# Reading an antibody interface on an ESAT-6-like protein, mutation by mutation

The target is an ESAT-6-like protein from Arthrobacter, possibly a single domain of it. Its binding site is a largely helical surface where acidic and basic side chains mix with small nonpolar ones.

Target sequence: MAAAEGTFDPAICAPHGFEVHDLARRVAQCADEADGVLSQLGRLLMEQWQSPAGDAYRRTLAVHMGSLRNARDALQEASAVVTRHAMELAAVTRRGF

Starting antibody Fv: VH: QVQLQQSGAELVRAGSSVKMSCKASGYPIELGRMNWVKQRPGQGLEWIGYIEPLTDSASYNEKFKGKTTLTVDRSSSTAYMQLRSLTSEDAAVYFCARAGKDSPRSSGSVFDSWGQGTTLTVSS VL: DIQMTQTTSSLSASLGDRVTISCRASQDIKDRLNWYQQKPDGTVKLLIYYASNLESGVPSRFSGSGSGTDYSLTISNLEHEDIATYFCQQHLVKPYTFGGGTKLEIK

Computed backbone of the complex, before any changes:
């Protein structure tokens, strides 16, 4: 499951048959990886490259960064929902449901 | 040095609409979500939503959907918030705030620059 | 929605004191917590992001700590310029939510 030495591994984001609590943790890890990629993309905006080609490059990159932020937000929300569900299930199980 | 200059105080009649502005300088407005925050007197802060300036895509706190419209004019580096169907509950100070930090786990979510606030008073 | 609670609404301290302002989240927010300062004139600035990272240009007498649901802002060696209201804010999930604020006054 763990990423090797700073390499992003898309398979880390996929469910692997773990318990619901572990699913929430893995989804949160995908959101964290997306944040890392966003930081790297921010450093690649090439703001000194002032030309029509440079402007087009930055617009395209900014659109993708926006999409990635939206995906990161959705993953964080999903992880929070799954975590709450797992906590509710654990409470029901303790009561002998 | 990033600056967010907001439009001046507004006195507006209940039932009408108001549009306030937030002019960005010191950075390309495309490079950060522009957030809006409400502060009623003696109360805490409420997040209204943000706009992605390059794509004109907005995300709203559900509480403010239908009440607010967020827009941006990139050519003037100005973000706008329109409030409609004003009531006394809309009387507040409204801030714009840039989320421009790109650190891991903080990208797009940290309000690192704030405008000075626009006071809205609603008359009956 | 995640509720953020600052149980102390007002705090009075002396110059040179060390104060701690608490913030509690209704669920684990995984360090996605910012601290803001609002001066008496209404201006707002970022102090701390991601629970403990000091924003550039903010004096080192400010520090943030905590994890899970319990977070704190500590101000050591209080100065007159620290008279303000302090807000915590979570950014784990939308809608982003703020604590009710803690007003700090100097005796």
């Amino acid at each position: 499951m763990a990423a090797a030495e700073g390499t992003f591994d898309p398979a880390i984001c996929a469910p692997h048959g773990f318990e619901v609590h572990d699913l929430a943790r893995r989804v949160a890890q995908c959101a964290d990886e997306a944040d890392g990629v966003l930081s790297q993309l921010g450093r690649l905006l090439m703001e000194q490259w002032q030309s029509p080609a440079g402007d087009a490059y930055r617009r395209t990159l900014a659109v993708h960064m926006g999409s990635l932020r939206n995906a990161r937000d959705a993953l964080q929300e999903a992880s929070a929902v799954v975590t709450r569900h797992a906590m509710e299930l654990a409470a029901v199980t303790r009561r002998g449901f | 040095q990033v600056q967010l200059q907001q439009s001046g105080a507004e006195l507006v009649r209940a039932g009408s609409s108001v549009k306030m502005s937030c002019k960005a300088s010191g950075y390309p407005i495309e490079l950060g979500r522009m957030n809006w925050v409400k502060q009623r007197p003696g109360q805490g802060l409420e997040w209204i939503g943000y706009i992605e300036p390059l794509t004109d895509s907005a995300s709203y706190n559900e509480k403010f959907k239908g009440k607010t419209t967020l827009t941006v004019d990139r050519s003037s580096s100005t973000a706008y918030m329109q409030l409609r169907s004003l009531t006394s509950e809309d009387a507040a100070v409204y801030f714009c705030a840039r989320a421009g930090k790109d650190s891991p786990r903080s990208s797009g979510s940290v309000f690192d620059s704030w405008g000075q606030g626009t006071t809205l008073t609603v008359s009956s | 929605d995640i509720q953020m609670t600052q149980t102390t609404s007002s705090l009075s301290a002396s110059l040179g004191d060390r104060v701690t302002i608490s913030c509690r989240a209704s669920q684990d927010i995984k360090d996605r917590l910012n601290w803001y300062q609002q001066k008496p004139d209404g201006t707002v600035k970022l102090l701390i992001y991601y629970a403990s990272n000091l924003e550039s240009g903010v004096p080192s007498r400010f520090s943030g700590s905590g994890s899970g649901t319990d977070y704190s802002l500590t101000i050591s060696n209080l100065e007159h310029e620290d008279i303000a209201t302090y807000f915590c804010q979570q950014h784990l999930v939308k809608p982003y939510t703020f604590g009710g604020g803690t007003k700090l006054e100097i005796k």

Every structure and effect here is computed, not measured, and rests on a model's assessment of the interface. Binder residues carry HC or LC for the heavy or light chain, and unprefixed residues belong to the target. Numbering is sequential along each chain, not a standard antibody scheme. Each variant is compared with the parent sequence, the best design up to that point.

## HC D102R and LC R32W

Both original residues form salt bridges, HC D102 in CDR-H3 with R69 and LC R32 in CDR-L1 with D32. For this variant, predicted binding deteriorates. The model cannot place it reliably. Each mutation removes a complementary charge, and either could be responsible.

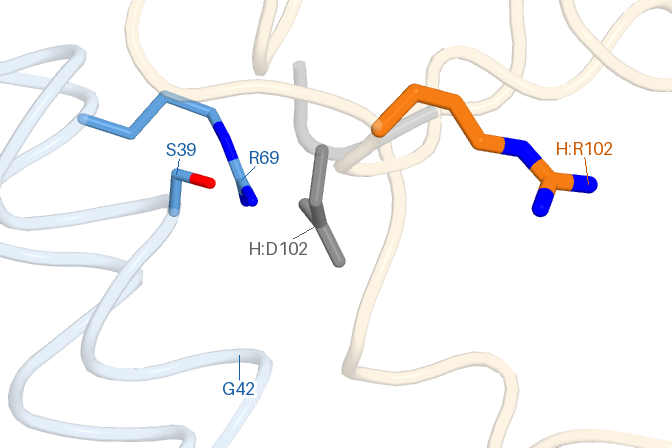
HC D102R near S39, G42 and R69, with the old side chain gray, the new one orange and target residues blue, as in all the close-ups. The close-ups each come from a single predicted structure, whose polar contacts are dashed; the discussion ignores those that don't recur across predictions.

## HC S103I and LC Y96R

HC S103 grazes S39, and LC Y96 in CDR-L3 grazes D73. Given these mutations, the binder is expected to bind no differently. LC R96 makes a salt bridge with D73, HC I103 stays peripheral, and CDR-H3 gains hydrogen bonds to D35 and R72. The new charge pair may only repay the cost of shedding water.

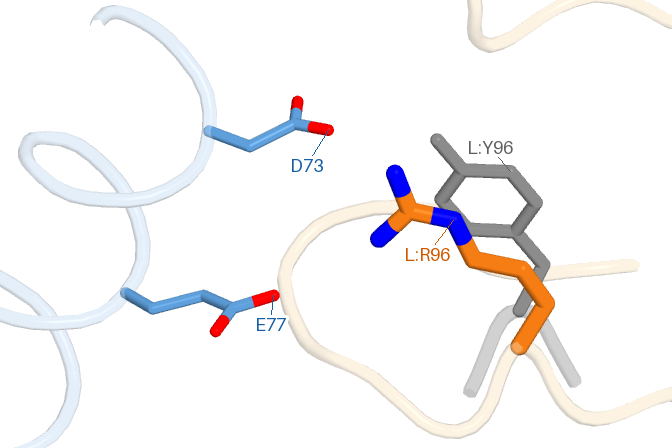
LC Y96R beside D73 and E77.

## HC G108N

HC G108, in CDR-H3, lies just within reach of R69. With asparagine here, predicted affinity worsens sharply, and no dependable pose emerges. The loop may need glycine's small size or its unusual backbone freedom.

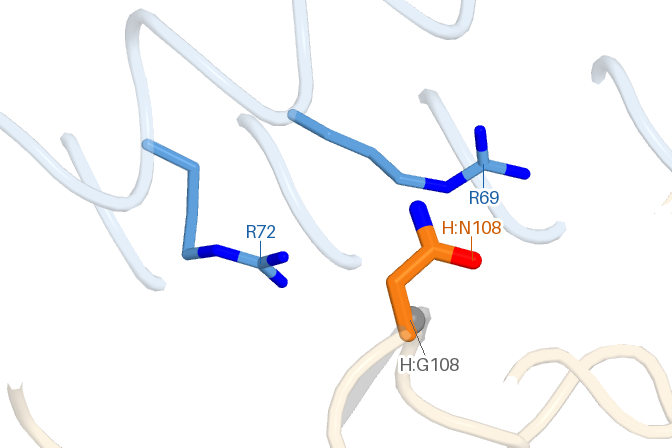
HC G108N laid onto the parent's pose, near R69 and R72.

## LC K94R

LC K94, in CDR-L3, rests against D73 and forms a salt bridge with it. With arginine, the model predicts that the binder may well bind more avidly. LC R94 engages E77 instead, through a salt bridge, packing and a backbone hydrogen bond, while LC L92 gains a backbone hydrogen bond to Q76. Arginine's broad charged tip plausibly suits E77, and HC R33 already pairs with D73. This variant becomes the parent sequence.

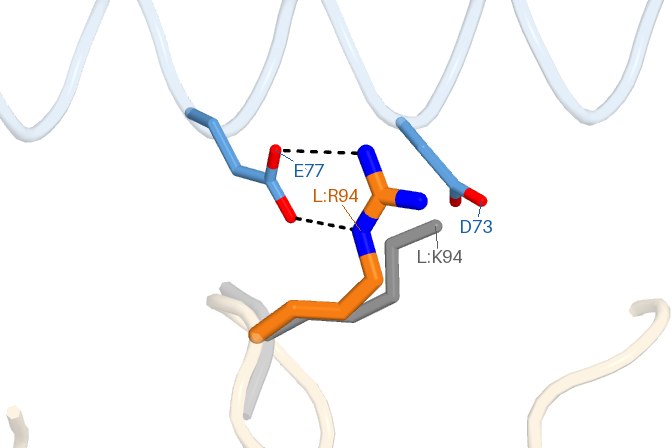
LC K94R with D73 and E77.

## HC R105K and LC V93L

HC R105 lies against D32 and D35, forming a salt bridge with D32, and LC V93 touches E77. The variant is expected to associate about as readily as its parent. HC K105 retains only faint contact, while LC L93 spreads across Q76, E77 and A80. HC D102 gains a salt bridge to R69, but LC L92 and LC R94 lose their backbone hydrogen bonds. Gains and losses may cancel.

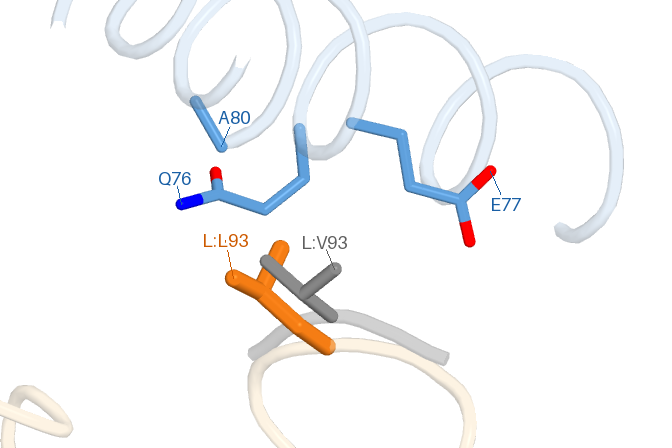
LC V93L against Q76, E77 and A80.

## HC S109G

HC S109 only brushes R72. With glycine in place, predicted binding falls steeply, and the model finds no convincing complex. So light a contact doesn't explain the loss. Perhaps a second glycine beside HC G108 leaves the loop too floppy.

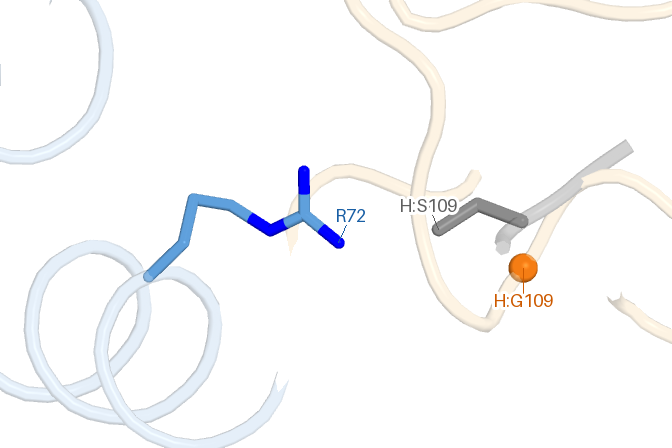
HC S109G near R72.

## HC G108W

Here the glycine at the edge of R69 becomes tryptophan. For this variant, modelled binding deteriorates severely, with no trustworthy pose. Asparagine and tryptophan differ greatly yet fare alike, which suggests that losing glycine is the problem.

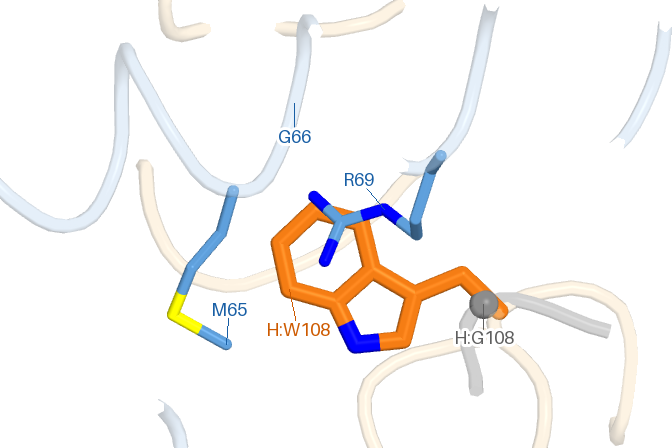
HC G108W laid onto the parent's pose, near M65, G66 and R69.

## HC R33S and HC R105K

HC R33, in CDR-H1, makes a salt bridge with D73, hydrogen bonds to N70 and leans on R69, despite the like charges of R69 and R72. HC R105 pairs with D32. Given both mutations, the binder is predicted to bind far worse, and its placement becomes uncertain. HC R105K was tolerated in another pairing, so suspicion falls on HC R33S, whose short side chain probably cannot reach D73.

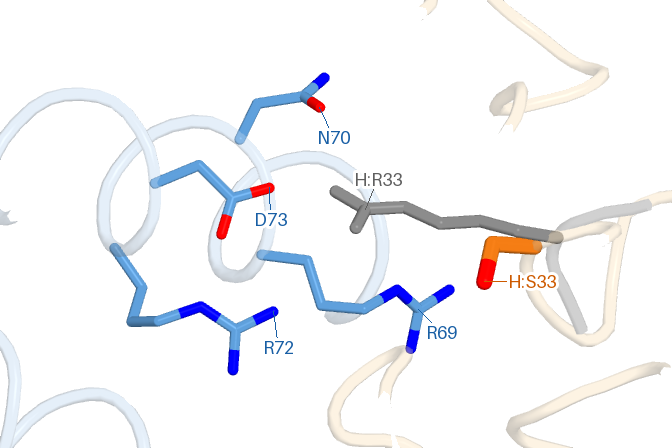
HC R33S with R69, N70, R72 and D73.

## HC R33E and LC R32N

HC R33 holds N70 and D73, while LC R32 bridges to D32 and D35 in this parent. Predicted affinity worsens greatly, leaving no reliable pose. Glutamate might seem a match for R69 and R72, but it would also face D73. With both arginines gone together, the loss cannot be apportioned.

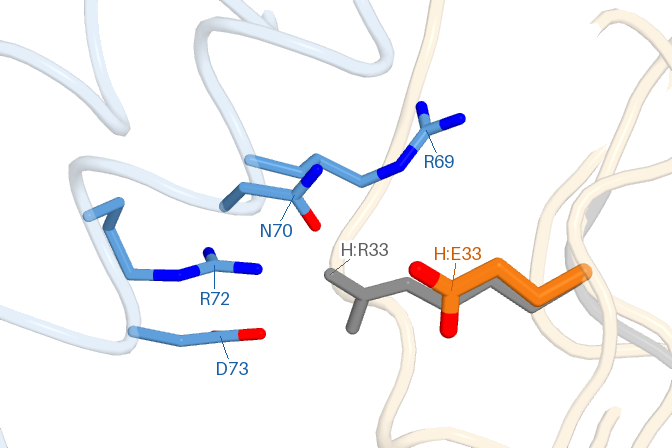
HC R33E laid onto the parent's pose, among R69, N70, R72 and D73.

## HC E30D and LC K30F

Both sit at the margins, HC E30 in CDR-H1 near R59 and A62, and LC K30 in CDR-L1 near A28 and S79. With these mutations, the binder is predicted to bind far more avidly.

HC D30 remains marginal, but LC F30 settles against H21, A24, R25 and A28. The small alanines likely leave room for a ring, with histidine and the arginine's stem as walls. Nearby, LC D28 hydrogen bonds to H21, and LC Q27 reaches A80 and T83. Although HC R105 loses D32 and HC P104 loses S39, this becomes the parent sequence.

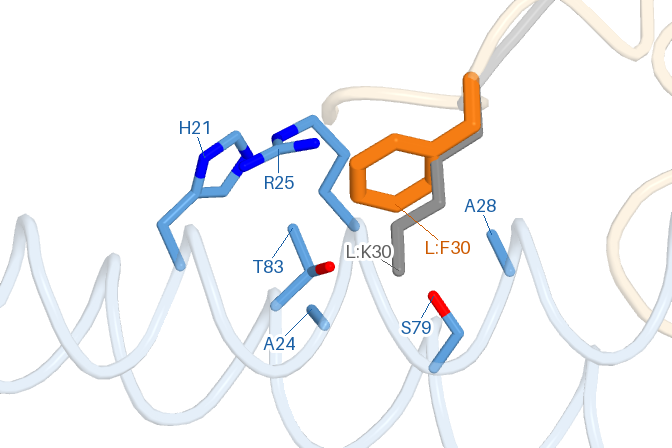
LC K30F near H21, A24, R25, A28, S79 and T83, with the old binder laid onto the new pose.

## HC S109Q and LC D28I

HC S109 skims R72, and LC D28 both touches and hydrogen bonds to H21. The variant is predicted to associate about as readily as its parent. HC Q109 lies along R72 and hydrogen bonds to Q76. LC I28 keeps nonpolar contact with H21, but the hydrogen bond goes, as does LC F30's contact with that histidine. This may be an even trade.

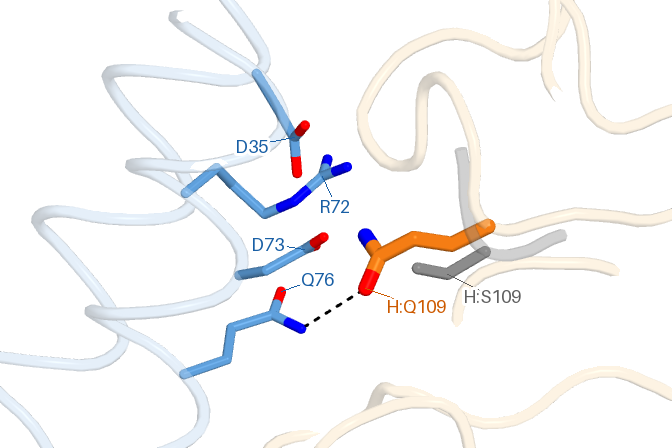
HC S109Q with D35, R72, D73 and Q76.

## HC S106F

HC S106, in CDR-H3, has a glancing contact with D35. With phenylalanine in place, predicted binding stays level. The ring covers L38, G42 and M65, an apparently suitable nonpolar patch, so the contacts don't explain the lack of benefit.

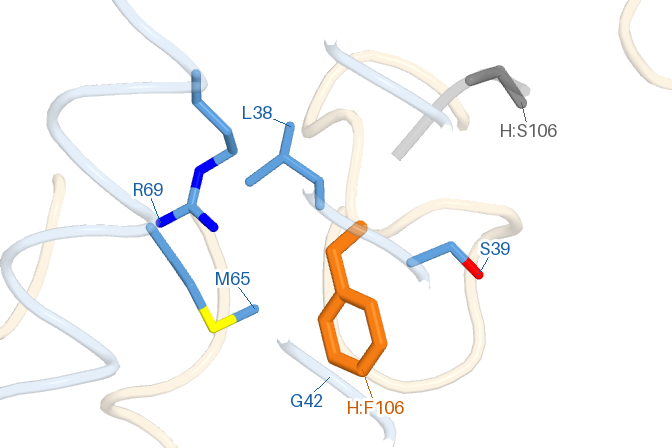
HC S106F near L38, S39, G42, M65 and R69, with the old binder laid onto the new pose.

## HC S107F and HC G108D

HC S107 makes a backbone hydrogen bond to R72, and HC G108 is loosely adjacent to R69 and R72. For this variant, predicted binding deteriorates. HC F107 meets L38 but loses the hydrogen bond. HC D108 forms salt bridges with both arginines, yet sits close to the like-charged D73, and HC R33 loses its packing against R69. Those bridges may soften the loss of glycine, though neither mutation is isolated.

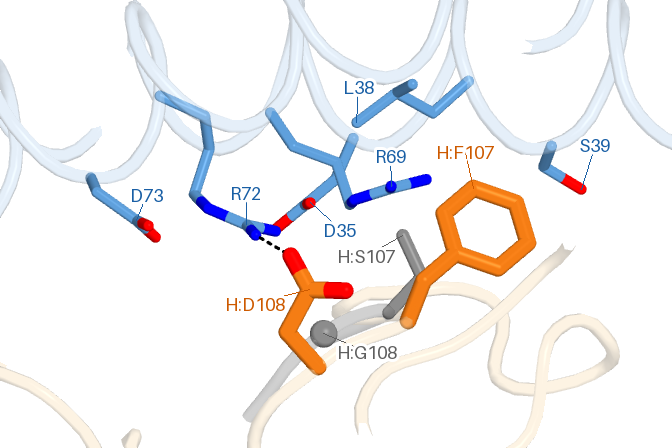
HC S107F and HC G108D with D35, L38, S39, R69, R72 and D73.

## HC S103T and LC V93A

HC S103 sits at the fringe of S39, while LC V93 presses against E77 and A80. Given these mutations, the binder is predicted to bind better. Neither new residue makes much contact, but their neighbors gain: HC D102 bridges to R69, HC P104 meets S39, and LC R94 recovers its backbone hydrogen bond to E77. The loops may seat more comfortably, though the credit cannot be divided. This becomes the parent sequence.

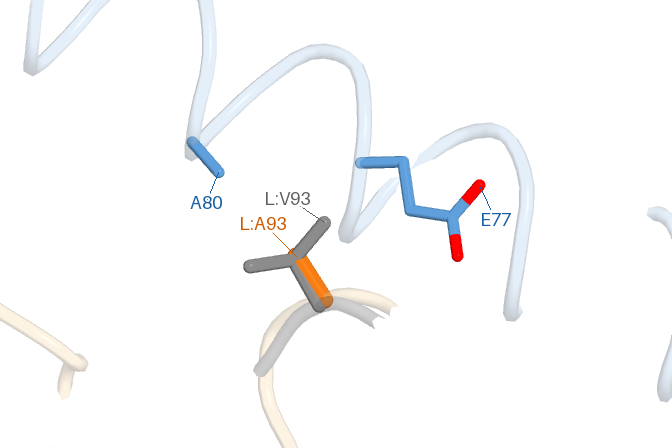
LC V93A beside E77 and A80.

## LC F30K

This mutation restores lysine where the ring lies against H21, A24, R25 and A28. Predicted affinity worsens dramatically. LC K30 makes no lasting contact, LC D28 lets go of H21, and LC Q27 comes off T83. This lone reversal points to phenylalanine as the main source of the earlier paired gain, probably by anchoring CDR-L1.

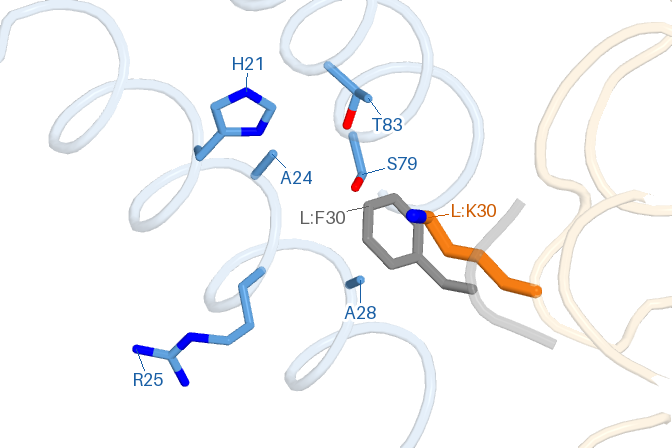
LC F30K near H21, A24, R25, A28, S79 and T83.

## HC S107T and LC F30S

In this parent, HC S107 hydrogen bonds to D35 and R72 and touches L38, while LC F30 covers the patch around A24. With both changed, the binder is expected to bind far less avidly. HC T107 keeps L38 and R72 but loses D35, and HC D102 parts from R69 as HC E52 takes it up. LC S30 has no stable contact. Losing the ring could explain the drop by itself, so threonine's effect is unclear.

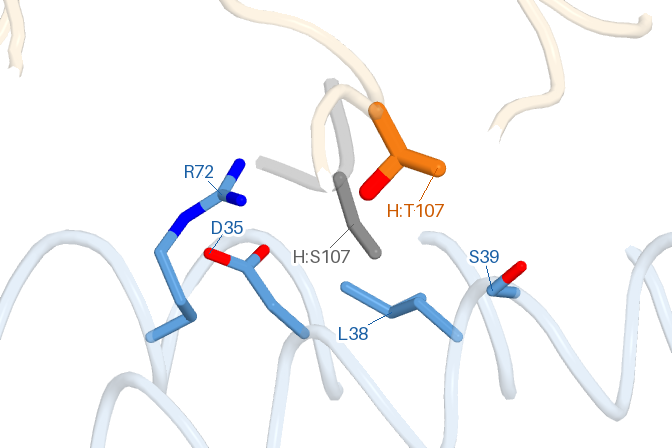
HC S107T with D35, L38, S39 and R72.

## HC D102V

HC D102 forms a salt bridge with R69. The valine variant is predicted to associate about as readily as its parent. HC V102 touches G42 and makes a backbone hydrogen bond to S39, which may compensate. The bridge appears dispensable, so the earlier HC D102R variant more likely suffered from repulsion by R69 or from LC R32W.

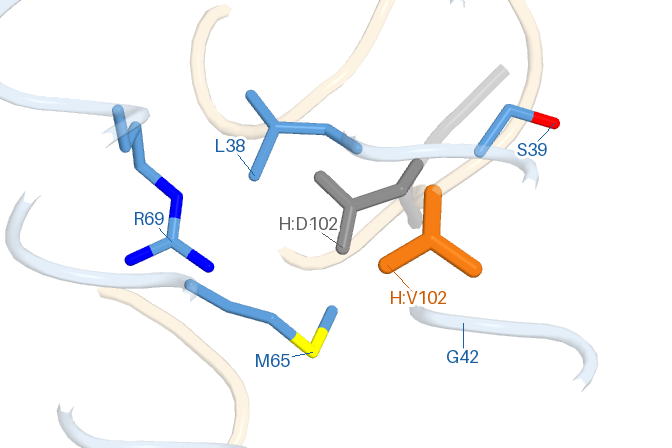
HC D102V near L38, S39, G42, M65 and R69.

## LC A51T

LC A51, in CDR-L2, has no consistent contact with the target. With threonine in place, predicted binding stays level. The new side chain also stays clear of the target, which probably explains the indifference.

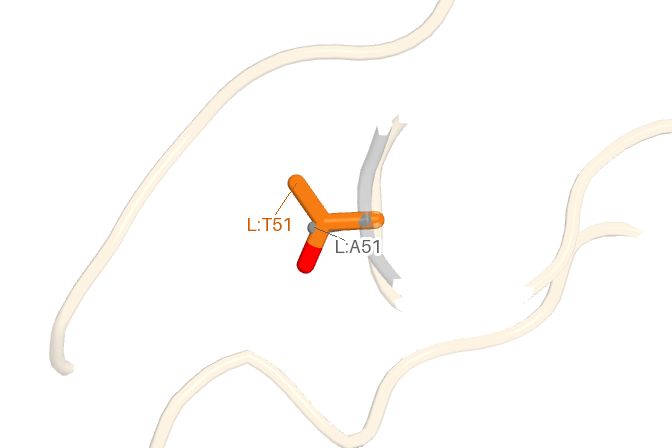
LC A51T, with no target residue close enough to draw.

## What this target wants

The best design carries HC E30D, HC S103T, LC K30F, LC V93A and LC K94R. Its interface is modelled with confidence, and it is predicted to bind far better than the starting antibody.

Final sequence: VH: QVQLQQSGAELVRAGSSVKMSCKASGYPIDLGRMNWVKQRPGQGLEWIGYIEPLTDSASYNEKFKGKTTLTVDRSSSTAYMQLRSLTSEDAAVYFCARAGKDTPRSSGSVFDSWGQGTTLTVSS VL: DIQMTQTTSSLSASLGDRVTISCRASQDIFDRLNWYQQKPDGTVKLLIYYASNLESGVPSRFSGSGSGTDYSLTISNLEHEDIATYFCQQHLARPYTFGGGTKLEIK

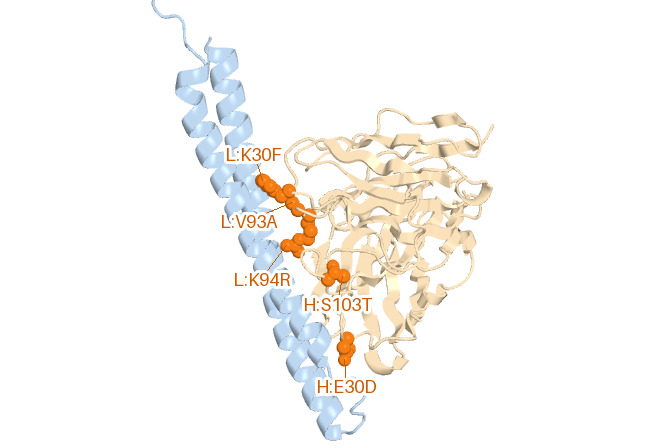
The final complex, with the target pale blue, the binder pale orange and side chains that differ from the start as orange spheres.

The predictions favor an aromatic ring at LC position 30, against H21, A24, R25 and A28, and arginine at LC position 94, facing E77. They also support keeping HC R33 for D73 and LC R32 for D32, although these were changed only in pairs.

In CDR-H3, they favor glycine at HC position 108 and a polar side chain, serine or glutamine, at HC position 109. Serine at HC position 107 suits D35 and R72. Alanine at LC position 93 does well alongside HC T103, while HC positions 102 and 106 tolerate nonpolar replacements.

The changes to avoid are lysine or serine in place of LC F30, removal of the arginines facing acidic residues, and moving glycine out of HC position 108 or into HC position 109. Extra salt bridges or nonpolar contacts do not by themselves ensure better predicted binding.